Reshaping a minibinder for a Holdemania glucosaminidase domain-containing protein

The target is a glucosaminidase domain-containing protein from Holdemania, possibly just one domain of it.

Target sequence: MALLELAEEYSISPIYAVAVFVLESGWGSSSAWLAKHNPAGIRCGDRYCTYSTATDGLRRMFEIMADYYGNGLTTVAQQRSLWSEAEDTDLIVQLMEQLAEEKETWN

Starting binder sequence: MLTPEERREEGARLLRAATRARWEYFFVGGPDDPEELARMIREALGSPERLEYVYEALRELAEEGKYSPYGDLRNRPINDPAAIAAFAR

Here is the predicted structure of the unmutated complex.
């Protein structure tokens, strides 16, 4: 689906990408995601950006990850230190572990 | 009202259930309909209070989880081919 296709397109770990989406969008329940297709709460001035489609918003999330990567922030911890003002690297890591464990029990 | 231990147990259960719902939705090709997805998550969680339990459980596990069977995820490159390959089965 769109998230996995984008992860492949940008060469970004699907586990990391899903963990970011889940944490940022509150497991898909955030109003920014539901009303504006903005899973990461990206700001356009004083308000959250609005994207025409879910895929457009997801692509923007990956564009930011790739931009950070190109600026030398290549690891999970480095990405989160710039992405989030809160120190949430440990939360992202825990989500990545849960996702990996779920993959093992899938089927 | 749940005791602190019951809240932790319920939060951990809901964390796994909600993560599984997102996993199956995105990784097995669920719809790109944000409202339908939100409804599925709300049904799995029950109420906004229970989402709080999920965040509490996640935070507690993150504070306890200094060891990972999947290696040092903090310092893992976000383009790690091994992590990408795990989904190619």

All structures and binding outcomes described here are a model's predictions, not measurements.

What does Phe27Arg/Leu58Val do to the starting binder? Its Phe27 rests against the target's Leu4, Val18 and Trp106, and its Leu58 against the target's Leu91, Gln94 and Leu95. Predicted affinity is lower, so the starting design remains the current lead. The model cannot place this candidate reliably, but both replacements plausibly give up nonpolar contact.

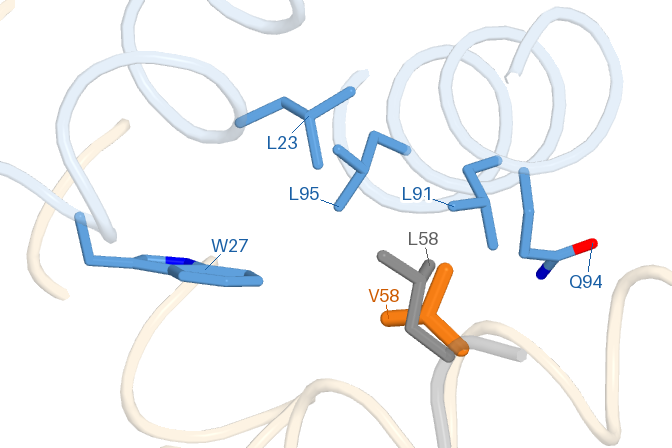
Leu58Val, with the old side chain gray, the new one orange, and target residues including Leu91, Gln94 and Leu95 blue. Dashes in these pictures mark polar contacts in a single prediction; some don't hold up in repeat predictions, and the text doesn't count them.

How does Thr19Phe/Ile78Met fare? Binder Thr19 touches target Leu99. Binder Ile78 nestles among the target's Ile12, Tyr16, Tyr69, Val76 and Gln79, with backbone hydrogen bonds to Ser13 and Thr74. The pair is predicted to be very damaging and is dropped. No dependable complex emerges. Phenylalanine may be too bulky, or flexible methionine a poor substitute for branched isoleucine.

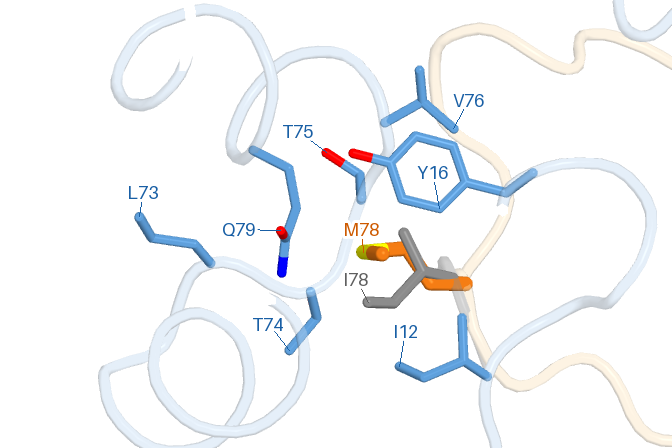
Ile78Met amid target Ile12, Tyr16, Val76 and Gln79.

What follows from Arg22Gln/Lys66Arg? Binder Arg22 lies against the target's Phe21, Val22 and Trp27, while Lys66, in a binder loop, has no lasting partner. By the model, this candidate is far more likely to bind, and it becomes the current lead. Gln22 touches target Val22, Arg66 stays free, and binder Trp23, Pro34 and Leu37 gain contacts with target Glu102, Ala54 and Gly28, respectively. A smaller, neutral side chain at 22 may suit this nonpolar patch, though neither replacement is tested alone.

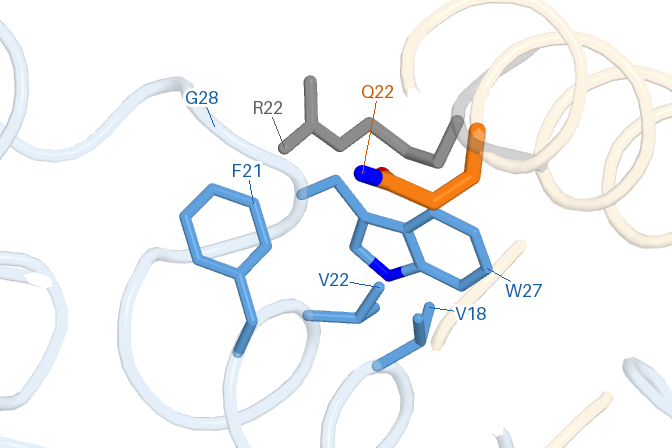
Arg22Gln beside target Phe21, Val22 and Trp27.

What about Phe27Leu/Pro34Tyr/Arg89Gln? In the current lead, Phe27 meets target Leu4, Lys103 and Trp106; Pro34 meets target Trp33, Leu34, His37 and Ala54; and Arg89 makes a backbone hydrogen bond to target Lys103. The set is predicted to weaken binding and is discarded. Leu27 loses target Leu4, Tyr34 keeps only target Trp33 and Ala54, and Gln89 lets go. Any of these losses could contribute.

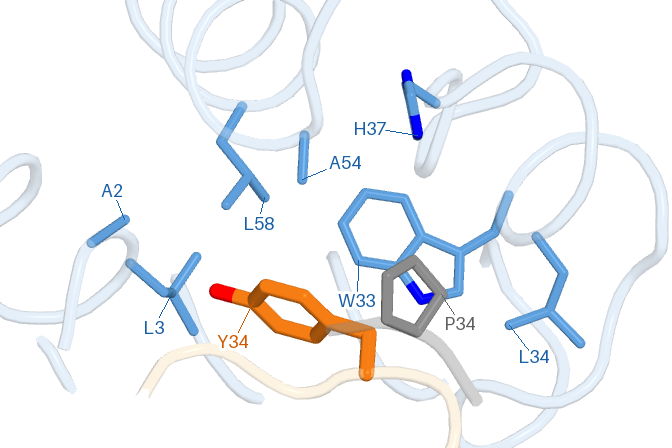
Pro34Tyr near target Trp33, Leu34, His37 and Ala54.

How does the interface respond to Phe27Trp/Leu51Tyr? Binder Phe27 sits by the target's Leu4, Lys103 and Trp106, and Leu51, in the binder's third helix, leans on target Trp27. Predicted affinity falls, and the current lead stands. The new tryptophan keeps the same partners, but Tyr51 only grazes the target, and binder Val28 loses target Trp106. The larger rings may fit less snugly.

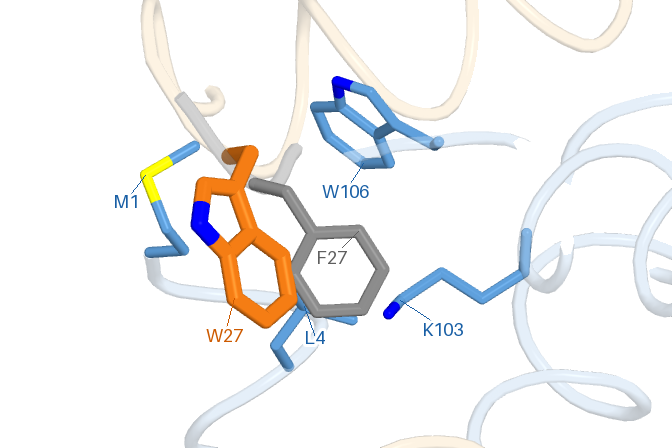
Phe27Trp with target Leu4, Lys103 and Trp106.

What happens with Ala18Arg/Thr19Ile/Val28Asn, all in the binder's first helix? Ala18 touches target Trp27; Thr19 touches target Trp27, Gln98, Leu99 and Glu102; and Val28 touches target Trp106. Predicted affinity is far lower, so none is kept. Arg18 and Ile19 retain those partners, Asn28 hardly reaches its tryptophan, and binder Leu37 loses target Gly28. Placing charged or polar groups against the two tryptophans may be costly.

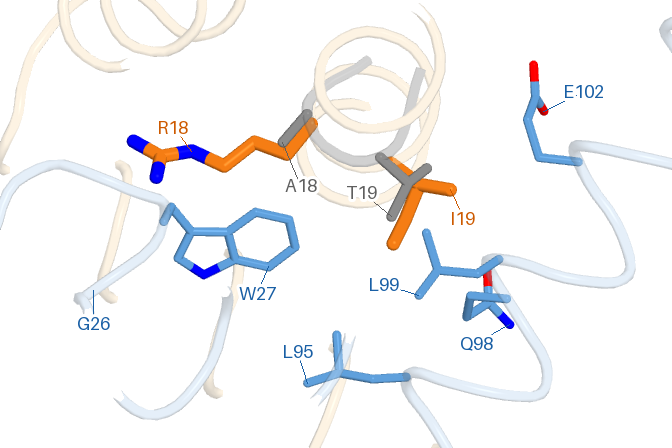
Thr19Ile and Ala18Arg near target Trp27, Gln98, Leu99 and Glu102.

What is the effect of Phe27Glu/Arg76His/Arg89Tyr? Binder Phe27 contacts target Leu4, Lys103 and Trp106, while binder Arg76 and Arg89 make backbone hydrogen bonds to target Val76 and Lys103, respectively. The replacements are predicted to be tolerated, with no clear gain, and are not carried forward. Glu27 still touches target Leu4 and Trp106 and forms a salt bridge with Lys103, perhaps offsetting the lost ring. His76 preserves its backbone bond, while Tyr89 disengages.

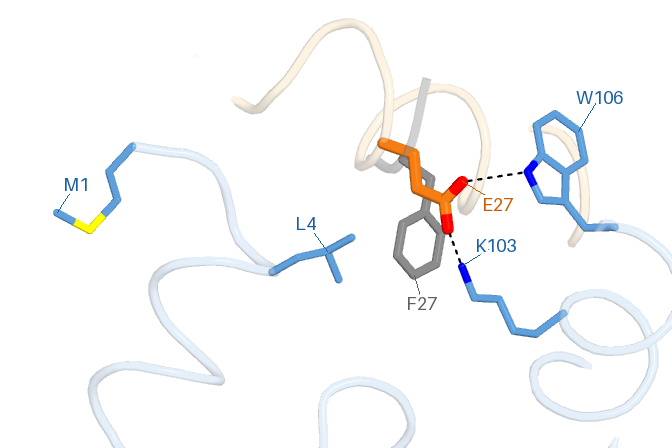
Phe27Glu beside target Leu4, Lys103 and Trp106.

How does Asp32Tyr/Leu58Phe/Ile84Ser compare? Binder Asp32 hydrogen-bonds to target Thr55, Leu58 lies along target Leu91, Gln94 and Leu95, and Ile84 touches target Ser13. The model finds this candidate less likely to bind, and it is set aside. Tyr32 shifts to target Ala2, Leu3 and Leu58, and Phe58 adds target Trp27, but Ser84 makes only glancing contact. Binder Phe27, Val28 and Ala62 each lose a partner, suggesting that local gains disturb the wider fit.

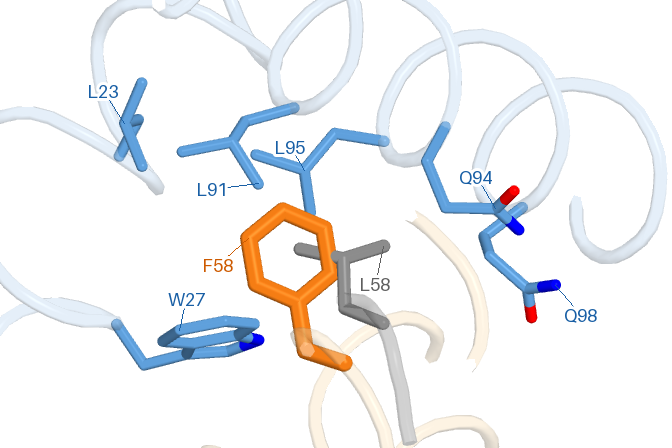
Leu58Phe among target Trp27, Leu91, Gln94 and Leu95.

What comes of Leu37Tyr/Leu58Ala? Leu37, in the binder's second helix, touches target Phe21 and Gly28, while binder Leu58 covers target Leu91, Gln94 and Leu95. Binding is predicted to weaken, leaving the current lead in place. Tyr37 adds target Trp27, but Ala58 scarcely reaches the leucine's partners. Valine, phenylalanine and alanine at 58 all appear in less favored candidates, hinting that leucine's size fits, though each comes with other replacements.

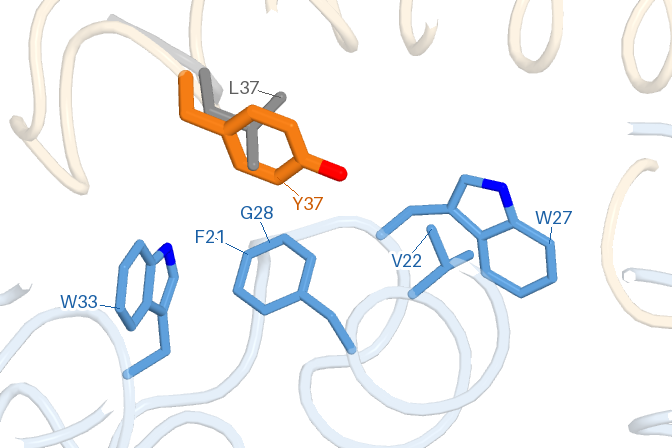
Leu37Tyr next to target Phe21, Trp27 and Gly28.

What does Phe27Leu/Val28Tyr do at the end of the binder's first helix? Both old residues touch target Trp106, and Phe27 also meets target Leu4 and Lys103. The pair is predicted to be advantageous and becomes part of the current lead. Leu27 contacts target Leu4 and Trp106, and Tyr28 lies against that same tryptophan. An aromatic ring may cover it better than valine does. Leu27 also appears in an earlier, rejected candidate, so its companions seem to matter.

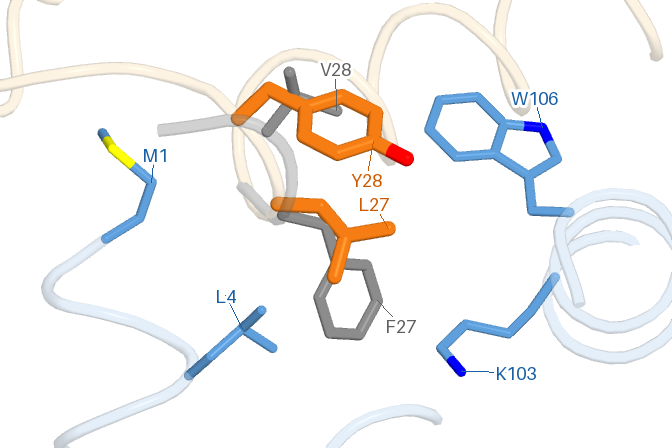
Phe27Leu and Val28Tyr with target Met1, Leu4, Lys103 and Trp106.

Where does Gly29Ala/Tyr55Met/Phe87His leave the design? Binder Gly29 brushes target Met1, Tyr55 rests on target Trp27, and Phe87 on target Ile15. Predicted affinity is about the same, and the current lead stays. Met55 maintains the tryptophan contact, Ala29 has no regular partner, and His87 only skims target Lys103. Neither original aromatic side chain appears essential here.

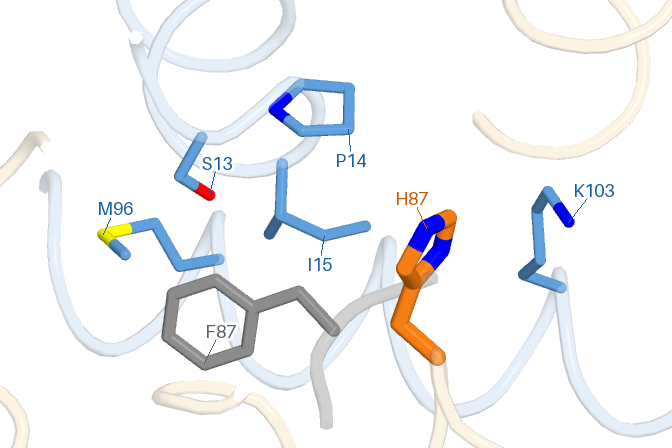
Phe87His near target Pro14, Ile15 and Lys103.

And Glu60Asp/Glu63Arg? Neither glutamate, both in the binder's third helix, has a persistent target contact. The pair is predicted to be tolerated, changing little, and is not adopted. The new side chains also stay clear of the target, which probably explains why even a charge reversal matters so little.

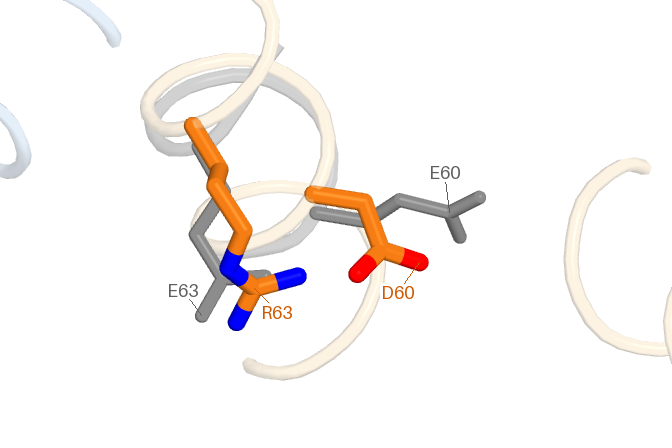
Glu60Asp and Glu63Arg, with no target residue near enough to draw.

How does Ala18Phe/Gln22Phe/Tyr25Met turn out? Binder Ala18 touches target Trp27, Gln22 touches target Val22 and Trp27, and Tyr25 touches target Met1. This candidate is far less likely to bind, by the model, and is dropped. Phe18 keeps the tryptophan contact, but Phe22 merely grazes target Val18 and Met25 hardly reaches target Met1. Binder Thr19 also loses target Trp27. Two new rings a helical turn apart may crowd this surface.

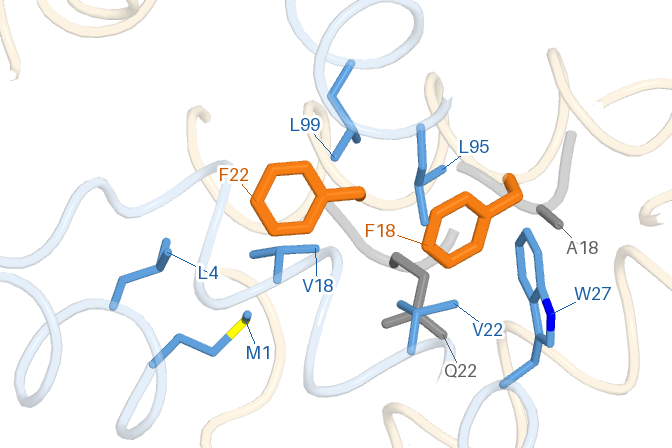
Gln22Phe and Ala18Phe near target Val18, Val22 and Trp27.

What if Gln22Arg/Tyr28Val restores two starting residues? Binder Gln22 lies against target Val22 and Trp27, and Tyr28 against target Trp106. The reversal is predicted to weaken binding greatly, so the current lead holds. Arg22 keeps both partners and hydrogen-bonds to the backbone of target Trp27, but Val28 loses touch with the target, and binder Thr19 and Leu27 each shed a contact. This supports glutamine and tyrosine at these positions without separating their contributions.

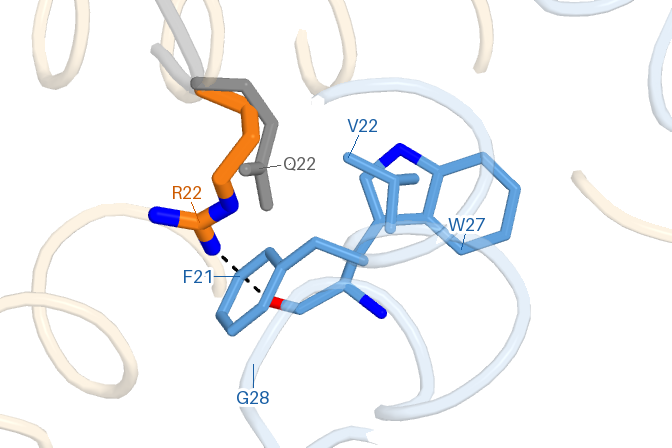
Gln22Arg beside target Phe21, Val22, Trp27 and Gly28.

What results from Ala12Glu/Leu51Met/Ala88Arg? Neither binder alanine has a stable target contact, while Leu51 leans on target Trp27. Predicted affinity is higher, making this candidate the current lead. Glu12 remains free, Met51 keeps the tryptophan contact, and Arg88, in the binder's fourth helix, forms a salt bridge with target Glu8. That charge pair is a plausible cause, although the other two replacements may contribute.

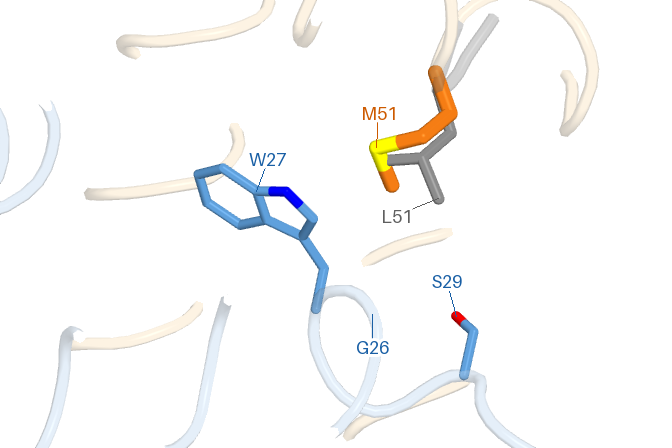
Leu51Met with target Gly26, Trp27 and Ser29.

How does Arg76Glu/Ala83Glu perform? Binder Arg76 pairs its backbone with that of target Val76, and binder Ala83 lightly touches target Ser13. The replacements are predicted to be damaging and are not kept. Glu76 retains the backbone bond, while Glu83 hydrogen-bonds to target Ser13 and touches target Ile15. Binder Asp32 and Tyr70, however, lose hydrogen bonds to target Ala2 and Glu104. The local contacts do not explain the result; added negative charge may be unwelcome on this acidic target.

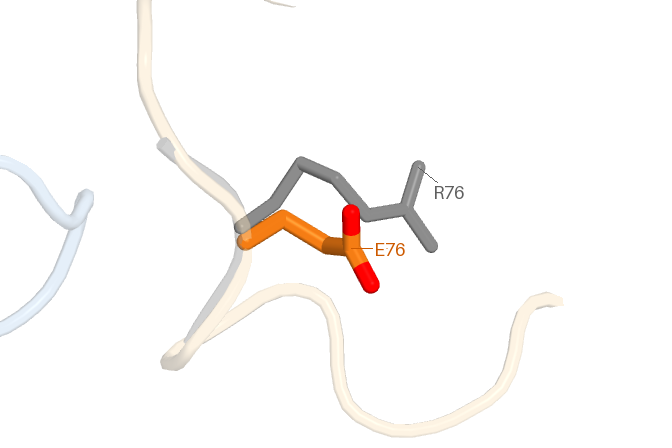
Arg76Glu, with no target residue close enough to show.

The best design overall carries Ala12Glu/Arg22Gln/Phe27Leu/Val28Tyr/Leu51Met/Lys66Arg/Ala88Arg. By the model, it is far more likely to bind than the starting design, and its interface is predicted with confidence.

Final binder sequence: MLTPEERREEGERLLRAATRAQWEYFLYGGPDDPEELARMIREALGSPERMEYVYEALRELAEEGRYSPYGDLRNRPINDPAAIAAFRR

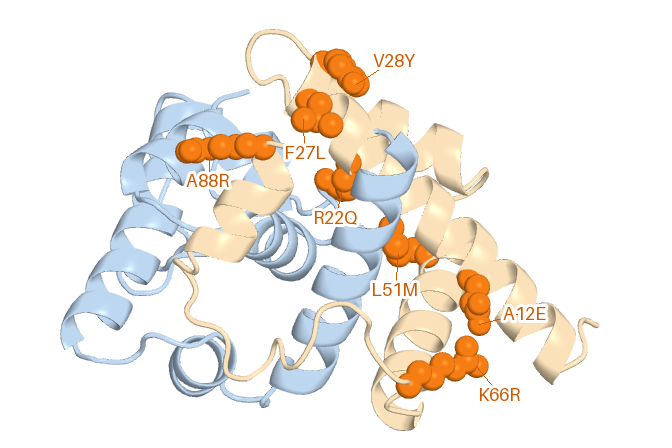
The final complex, with the target pale blue, the binder pale orange, and side chains that differ from the start as orange spheres.

The predictions favor a binder whose first helix covers the target's nonpolar surface with Trp23 and Phe26, and meets target Trp106 with leucine at 27 and an aromatic tyrosine at 28. Around target Trp27, they favor small binder residues at 18 and 19, neutral glutamine at 22 and a flexible nonpolar chain at 51. Elsewhere they favor keeping Leu58 against target Leu91, Gln94 and Leu95, keeping branched Ile78 in its pocket with the loop's backbone hydrogen bonds, and offering target Glu8 a positive charge from position 88.

Because the replacements come in groups, the warnings are inferences too. The predictions argue against bulky residues at binder positions 18 and 19, arginine or phenylalanine at 22, asparagine at 28, tyrosine at 51, resizing Leu58, and adding glutamates at 76 and 83 together.